The target was the protein-export protein SecB from an Alphaproteobacteria bacterium.

Target sequence: MNGNGANGATDTKRRVTIGAQYVKDLSFESPNAPMSFNELETRPEIGIDLNVEARPLQDNHFEVVLHVTARAKRGDNILFLVELSYGAVASVPPVPDEARSRVVGSEVPKLLFPFARGIIANAVRDGGFPPFLIDPIDFDALYERAAAAQASEQQQEAGGQSAHEEESGD

Starting binder sequence: DNKGRYEMNLRIEYDPDTDIVEMSVRVRDMDGRVRRAVVSGNAKHAKELFELLADVLGDSEDTDDEGEVPLSEEQRERLERLRQ

Folding the sequences together gives this model.
């Protein structure tokens, strides 16, 4: 934008901004209710698919979409299936290509996960099931760790003292 | 097509009969290169399994033509401990 950052040694940070946020698709199915509620004595089989994709829009804007599928079943009996596609428009400052992938693949999804998690939790609760919590699995923390492979190799001094705390995620 | 797009897929499957969790990741970067890895182990070690999966993706040297990241000897030993 301005020439300040091109040559400057100032620590003026440029940040991604999130504009519109929106549900693109949300579905919840509980085909065996109410009989399925009699089978909640033990933990069900749980499957989670999380897909993050980013596509360019005009200028320095991207659409980032979180696709989350959470399913619970016992044998052939489906307890519930919830599918969410949650999108946002991100404005990404001009950065090198490597940093751009990290922003749209890690930083933006990190900001969106709490909203997506809330939507899924509400759908599961409205379906009559206990809150959607998998004690050994926290899918947004897992995504952040899998995506953070880039953060551990960065030696840029940008915000150096805060890197210690910010890696723990939000 | 794939050019200029970024995609990352993470899958988690938990089996209560065995208490095993399986975690897999597939990443397609903006250059179209695909990298993938999978780990599995006892669900009580889920945090350590998360870290191992990230280390495999972050520490990778080469991938085969299909994008699978091989585990180092140390990573295989970590994985074996996490299955108990």
């Amino acid at each position: 934008m301005n020439g300040n950052g091109a040559n400057g040694a100032t620590d003026t940070k440029r940040r991604v901004t999130i504009g519109a946020q929106y549900v693109k698709d949300l579905s919840f199915e509980s085909p065996n209710a109410p009989m399925s509620f009699n089978e909640l004595e033990t933990r069900p089989e749980i499957g989670i698919d999380l897909n993050v994709e980013a596509r360019p829009l005009q200028d320095n804007h991207f659409e980032v979409v979180l696709h989350v599928t959470a399913r619970a079943k016992r044998g052939d009996n489906i307890l519930f299936l919830v599918e969410l596609s949650y999108g946002a428009v991100a404005s990404v400052p001009p950065v090198p290509d490597e940093a751009r992938s990290r922003v749209v693949g890690s930083e933006v999804p990190k900001l969106l996960f709490p909203f997506a998690r809330g939507i899924i939790a509400n759908a599961v609760r409205d379906g009559g099931f206990p809150p959607f919590l998998i004690d050994p699995i926290d899918f947004d923390a897992l995504y952040e760790r899998a995506a953070a492979a880039q953060a551990s190799e960065q030696q840029q001094e940008a915000g150096g003292q805060s890197a210690h705390e910010e890696e723990s995620g939000d | 097509d794939n050019k200029g797009r970024y995609e990352m897929n993470l899958r988690i499957e938990y089996d209560p009969d065995t208490d095993i969790v399986e975690m897999s990741v597939r990443v397609r970067d903006m250059d179209g290169r695909v990298r993938r890895a999978v780990v599995s182990g006892n669900a009580k070690h889920a945090k350590e399994l998360f870290e191992l999966l990230a280390d495999v993706l972050g520490d990778s040297e080469d991938t085969d033509d299909e994008g699978e990241v091989p585990l180092s000897e140390e990573q295989r030993e970590r994985l074996e401990r996490l299955r108990q």

All structures were computer models, and every effect on binding was predicted from those models rather than measured.

Mutant 1 changed the binder's E to L at position 7 and L to R at position 10, both in its first strand. E7 had hydrogen-bonded to target N51, while L10 had paired its backbone with target L50 and rested against L142 and Y143. The calculation strongly disfavored this mutant relative to the starting design, which remained the running best. No reliable binding pose emerged. Putting a charge against a hydrophobic surface was a likely cause, although the loss of E7 could also have contributed.

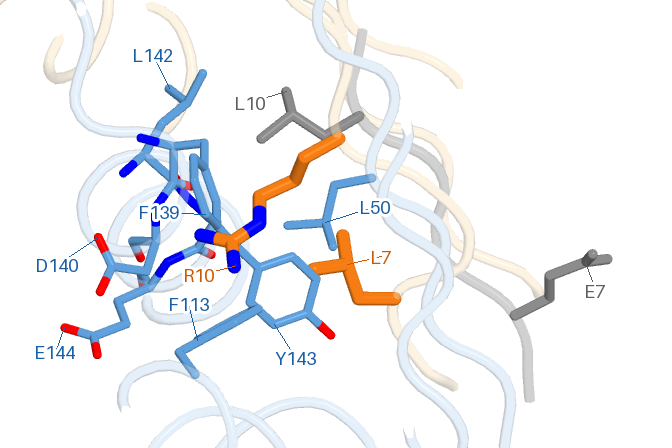
L to R at position 10 and E to L at position 7, overlaid on the earlier pose near target L50, L142 and Y143, with old side chains gray, new ones orange and target residues blue. The close-ups each come from a single predicted structure, whose polar contacts are dashed; the text goes by what most predictions agree on, which may be fewer bonds.

Mutant 2 changed D to P at position 62 and T to V at position 63, in a binder loop where neither residue had made lasting contact with the target. The pair was predicted to stabilize the complex, and both changes entered the running best. P62 lay against target E153, while V63 stayed clear. Along the first strand, binder M8 traded target A146 and A147 for V52 and L142, and binder N9 gained a hydrogen bond to target N51. Removing an acid near E153 or stiffening the loop may have helped.

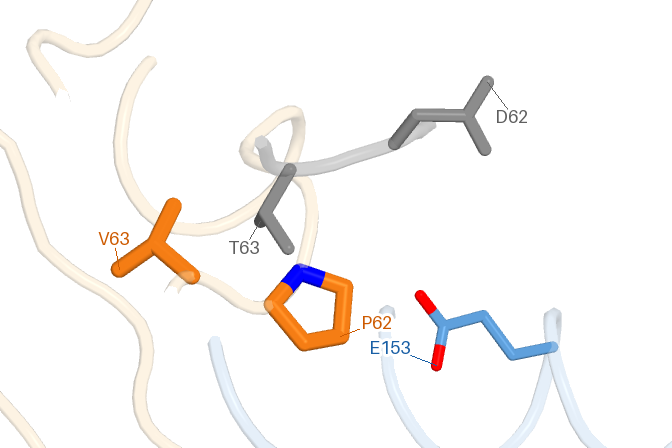
D to P at position 62 and T to V at position 63 near target E153, with the old binder overlaid on the new pose.

Mutant 3 changed G to A at position 4 and P to I at position 16, in the loops flanking the first strand. G4 had only grazed the target, whereas P16 had nestled against target R43, P44 and E45. The mutant was disfavored by the calculation and set aside. The pose moved: A4 took over a backbone hydrogen bond to target A54 from binder Y6, and I16 merely brushed target R74. The strand pairing appeared to have slipped, possibly because the proline no longer held one end.

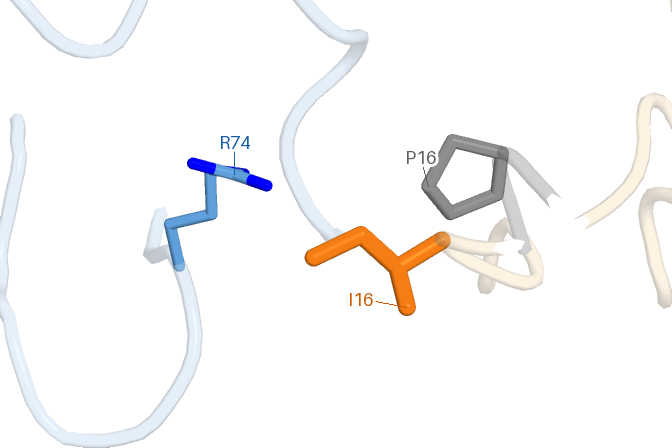
P to I at position 16 near target R74, with the old binder overlaid on the new pose.

Mutant 4 changed F to Y at position 50 and D to E at position 55, in the binder's first helix. F50 had leaned on target D138 and L142, and D55 had formed a salt bridge with target R145. Predicted stability was essentially unchanged, so the running best stood. Y50 and E55 only skimmed target I137 and R145, respectively. Either the original contacts mattered little, or a new salt bridge between binder D19 and target R43 offset their loss.

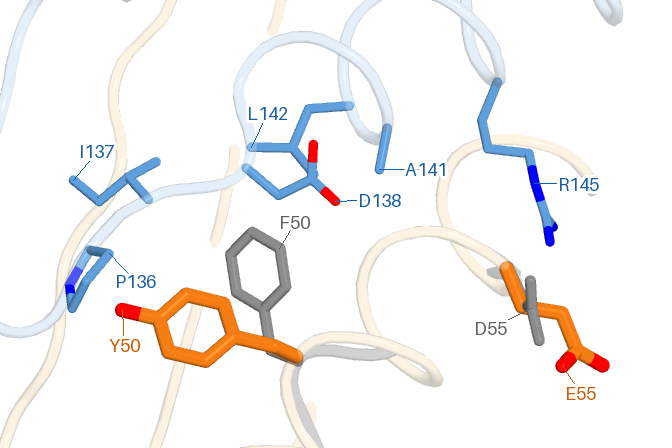
F to Y at position 50 and D to E at position 55, beside target I137, D138, L142 and R145.

Mutant 5 changed M to Y at loop position 30 and G to F at position 58 in the first helix. M30 had touched target S101 and V104, and G58 had sat just within reach of target R145 and A149. Together they were predicted to destabilize the complex and were dropped. Y30 kept only S101, F58 found no steady partner, and the shifted binder lost the backbone bond from its Y6 to target A54. One or both rings may have been too bulky for the original pose.

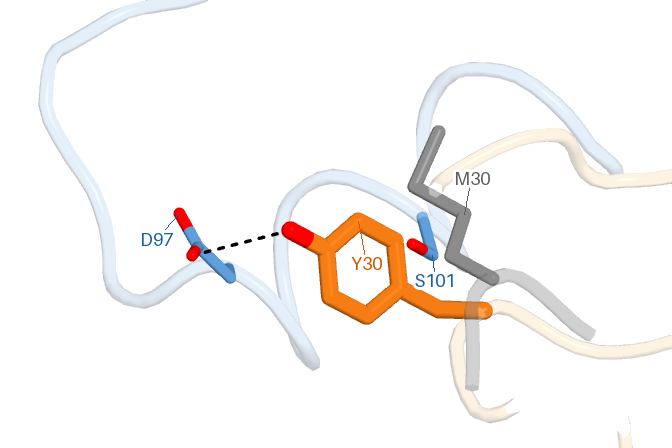
M to Y at position 30 near target D97 and S101, with the old binder overlaid on the new pose.

Mutant 6 changed F to W at position 50 and A to V at position 54. On the binder's helix, F50 had contacted target D138 and L142, and A54 had contacted target A141. The calculation was indifferent, and neither change was kept. W50 retained its partners and added target I137, while V54 added target R145. This face seemed to have room for somewhat larger side chains without rewarding them.

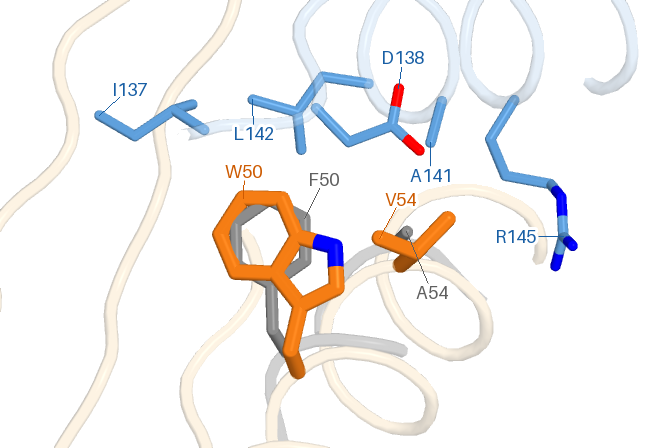
F to W at position 50 and A to V at position 54, against target I137, D138, A141, L142 and R145.

Mutant 7 changed V to Q at position 27, in the second strand, and A to I at position 54. Binder V27 had rested on target A146, and binder A54 on target A141. A large destabilization was predicted, leaving the running best in place. Q27 now met target Q150, I54 met A146, and binder M8 lost target V52 and L142. A polar residue in a nonpolar contact, or a side chain too large at 54, could have pushed the binder out of place.

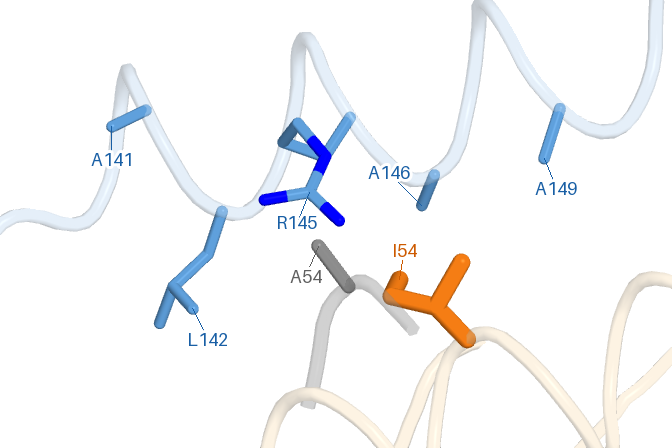
A to I at position 54, among target A141, L142, R145 and A146.

Mutant 8 changed F to L at position 50 and D to P at position 55, replacing the ring that touched target D138 and L142 and the acid paired with target R145. It was neither favored nor disfavored, and was not carried forward. L50 settled on target A141, and P55 made no lasting contact. Proline often disrupts helices, so this tolerance was notable. It suggested that neither the ring nor the salt bridge was essential.

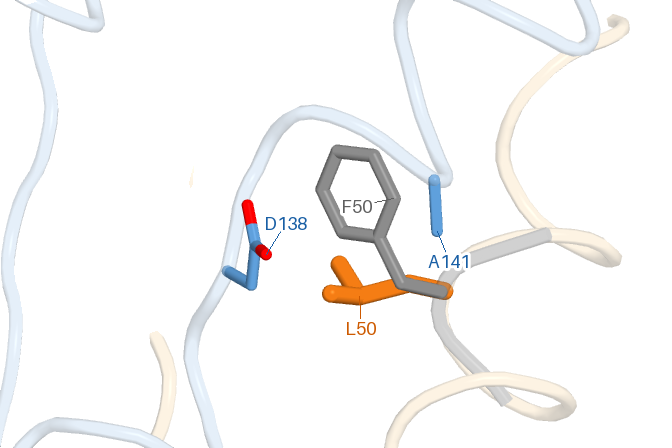
F to L at position 50 near target D138 and A141, with the old binder overlaid on the new pose.

Mutant 9 changed D to S at position 55 and L to W at position 57. D55 had paired with target R145, and L57 had fitted against target L142 and A146. The calculation disfavored the combination, and the running best was retained. In a displaced pose, S55 hardly reached R145, W57 lay on target A146 and Q150, and binder V25 also lost L142. Since the salt bridge had been dispensable in mutants 4 and 8, the bulky tryptophan was the likelier cause.

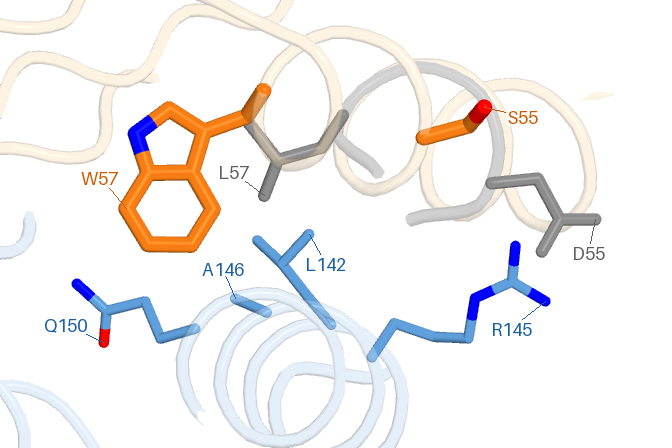
L to W at position 57 and D to S at position 55, near target L142, R145, A146 and Q150.

Mutant 10 changed P to R at position 16 and G to Q at position 58. P16 had sat against target R43, P44 and E45, and G58 had grazed target R145 and A149. These changes were predicted to destabilize the complex severely and were discarded. R16 still touched R43 and P44 but brought a positive charge next to R43, while Q58 scarcely met A149. Repulsion and the loss of proline's rigid ring were plausible reasons, though a cost from the larger residue at 58 could not be excluded.

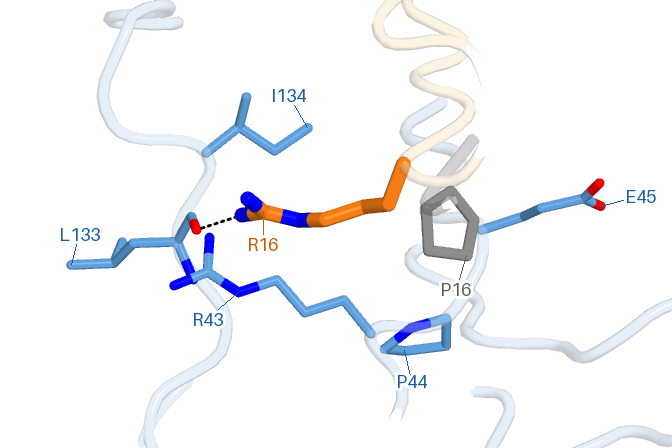
P to R at position 16, beside target R43, P44 and E45.

Mutant 11 changed R to K at position 33, in the third strand, and G to A at position 58. R33 had formed a salt bridge with target E153, and G58 had lightly touched target R145 and A149. The calculation showed no clear preference, so the running best stayed. K33 made only glancing contact with E153, and A58 rested on R145. A methyl group apparently fitted at 58, and this salt bridge seemed expendable.

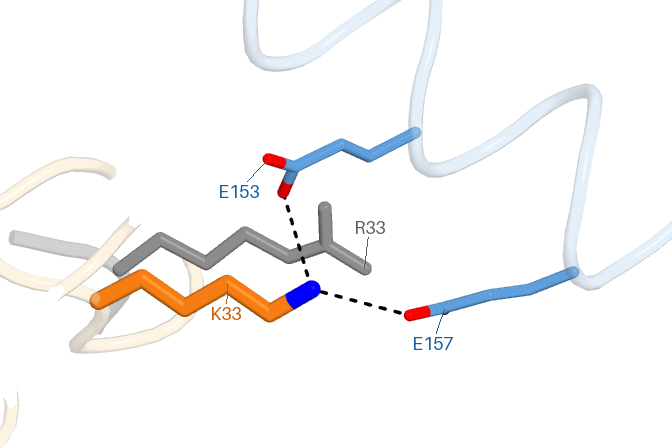
R to K at position 33, near target E153 and E157.

Mutant 12 changed D to E at loop position 31 and Q to L at position 75, in the second helix. D31 had hydrogen-bonded to target Q150, while Q75 had no regular partner on the target. The calculation favored this mutant, which became the running best with both changes. Neither new residue contacted the target steadily, but binder R33 now lay against Q150, and binder E7 no longer sat near the like charge of target E53. Any benefit was probably indirect and could not be assigned to either change.

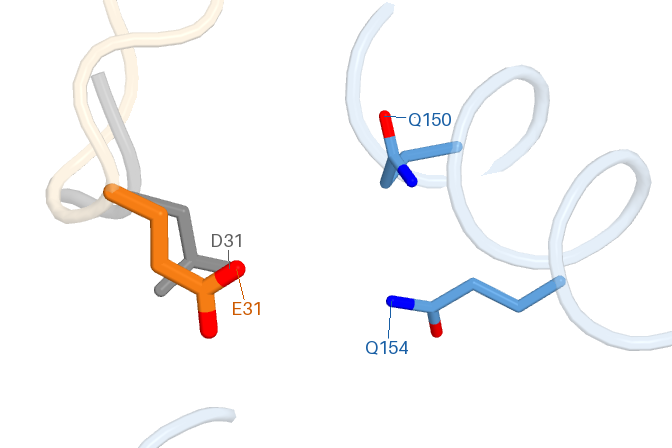
D to E at position 31, near target Q150 and Q154.

Mutant 13 changed E to T at position 22 and V to Q at position 38, in the second and third strands, where neither residue had engaged the target. The predicted stability of the complex stayed about level, and the changes were not adopted. T22 and Q38 also remained out of contact, which likely explained the lack of effect.

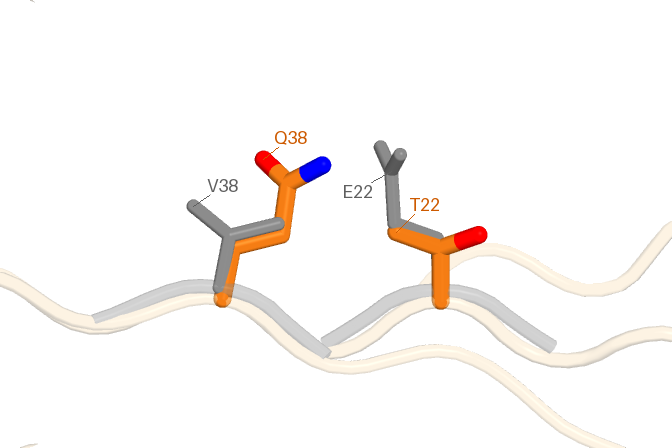
E to T at position 22 and V to Q at position 38, with no target residue close enough to draw.

Mutant 14 changed M to W at position 8 and R to H at position 33. M8 had paired its backbone with target V52 and tucked its side chain against V52, F139 and L142, while R33 had hydrogen-bonded to target Q150. The mutant was heavily disfavored and was not kept. W8 preserved those contacts and added target L50, N51 and G105, but H33 lost touch with the target, and binder N9 lost its hydrogen bond to N51. The extra contacts may have reflected crowding, or the shorter residue at 33 may have been responsible.

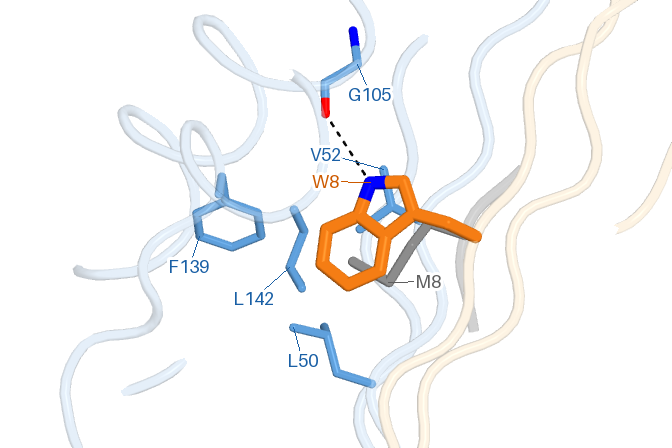
M to W at position 8, among target L50, V52, G105, F139 and L142.

Mutant 15 changed V to Q at position 38 and S to A at position 40, two third-strand sites with no persistent target contact. The calculation found little difference, and the running best held. Q38 and A40 likewise stayed away from the target, consistent with these sites playing little part in the interface.

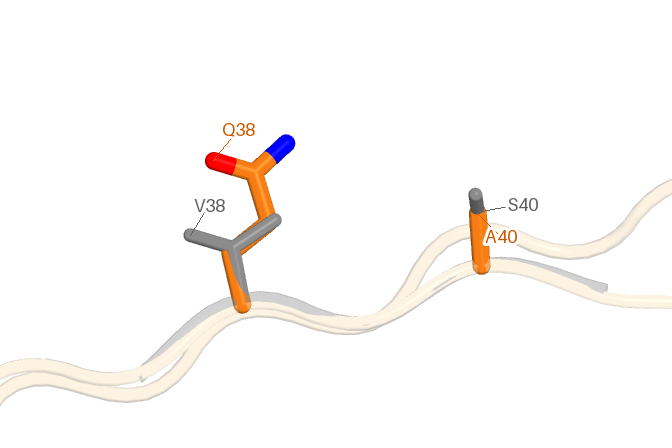
V to Q at position 38 and S to A at position 40, with no target residue close enough to draw.

Mutant 16 changed L to D at position 10 and D to P at position 19, in the second strand. L10 had paired its backbone with target L50 and pressed against L50 and I137, and D19 had formed a salt bridge with target R43. The predicted destabilization was large, and both changes were rejected. No dependable pose was found. As in mutant 1, a charge at position 10 probably clashed with its hydrophobic surroundings, although proline could also have distorted the second strand.

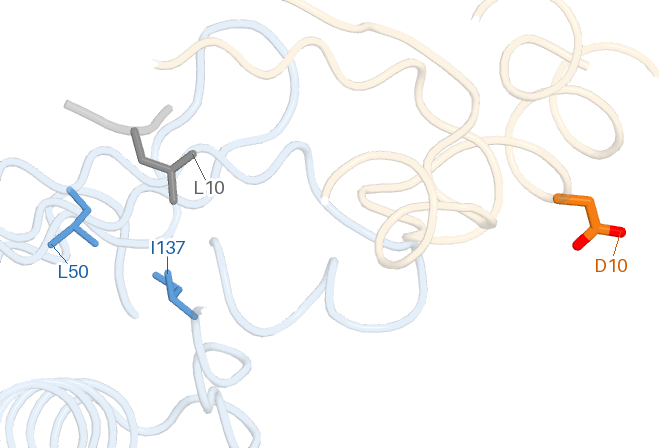
L to D at position 10, overlaid on the earlier pose near target L50 and I137.

The best design overall was mutant 12, which carried D to E at position 31, D to P at 62, T to V at 63 and Q to L at 75. Its modelled interface was confident, and it was predicted to form a much more stable complex than the starting design.

Final binder sequence: DNKGRYEMNLRIEYDPDTDIVEMSVRVRDMEGRVRRAVVSGNAKHAKELFELLADVLGDSEPVDDEGEVPLSEELRERLERLRQ

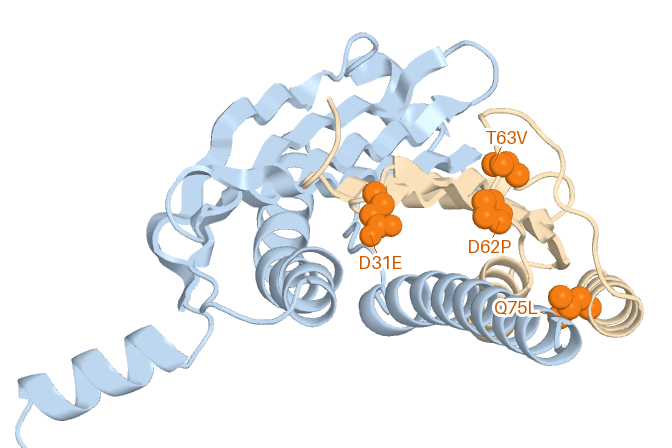
The final complex, with the target pale blue, the binder pale orange and the side chains that differ from the start shown as orange spheres.

The predictions favored a binder that laid a strand along target I46 to A54, with backbone hydrogen bonds from binder Y6, M8, L10, I12 and Y14. Because changes came in pairs, the needs of single positions remained inferences. That strand appeared to need moderately sized hydrophobic side chains at 8 and 10, facing target L50, V52, I137, F139 and L142, and a proline at 16 against target R43 to E45. Binder V25, V27 and L57 supplied further nonpolar contacts with target L142 and A146. At the edge, the favored design had proline at 62 beside target E153 and arginines at 33 and 35 reaching target Q150. Position 50 accepted several hydrophobic or aromatic residues, 55 did not need its charge, and 54 and 58 seemed best kept small.

The calculation argued against a charge at 10, replacing the proline at 16, and large residues at 57 or 58. It also disfavored the pairs containing tryptophan at 8 with histidine at 33, and glutamine at 27 with isoleucine at 54. Both predicted gains came from leaving the central side chains intact and changing residues at or beyond the rim of the interface.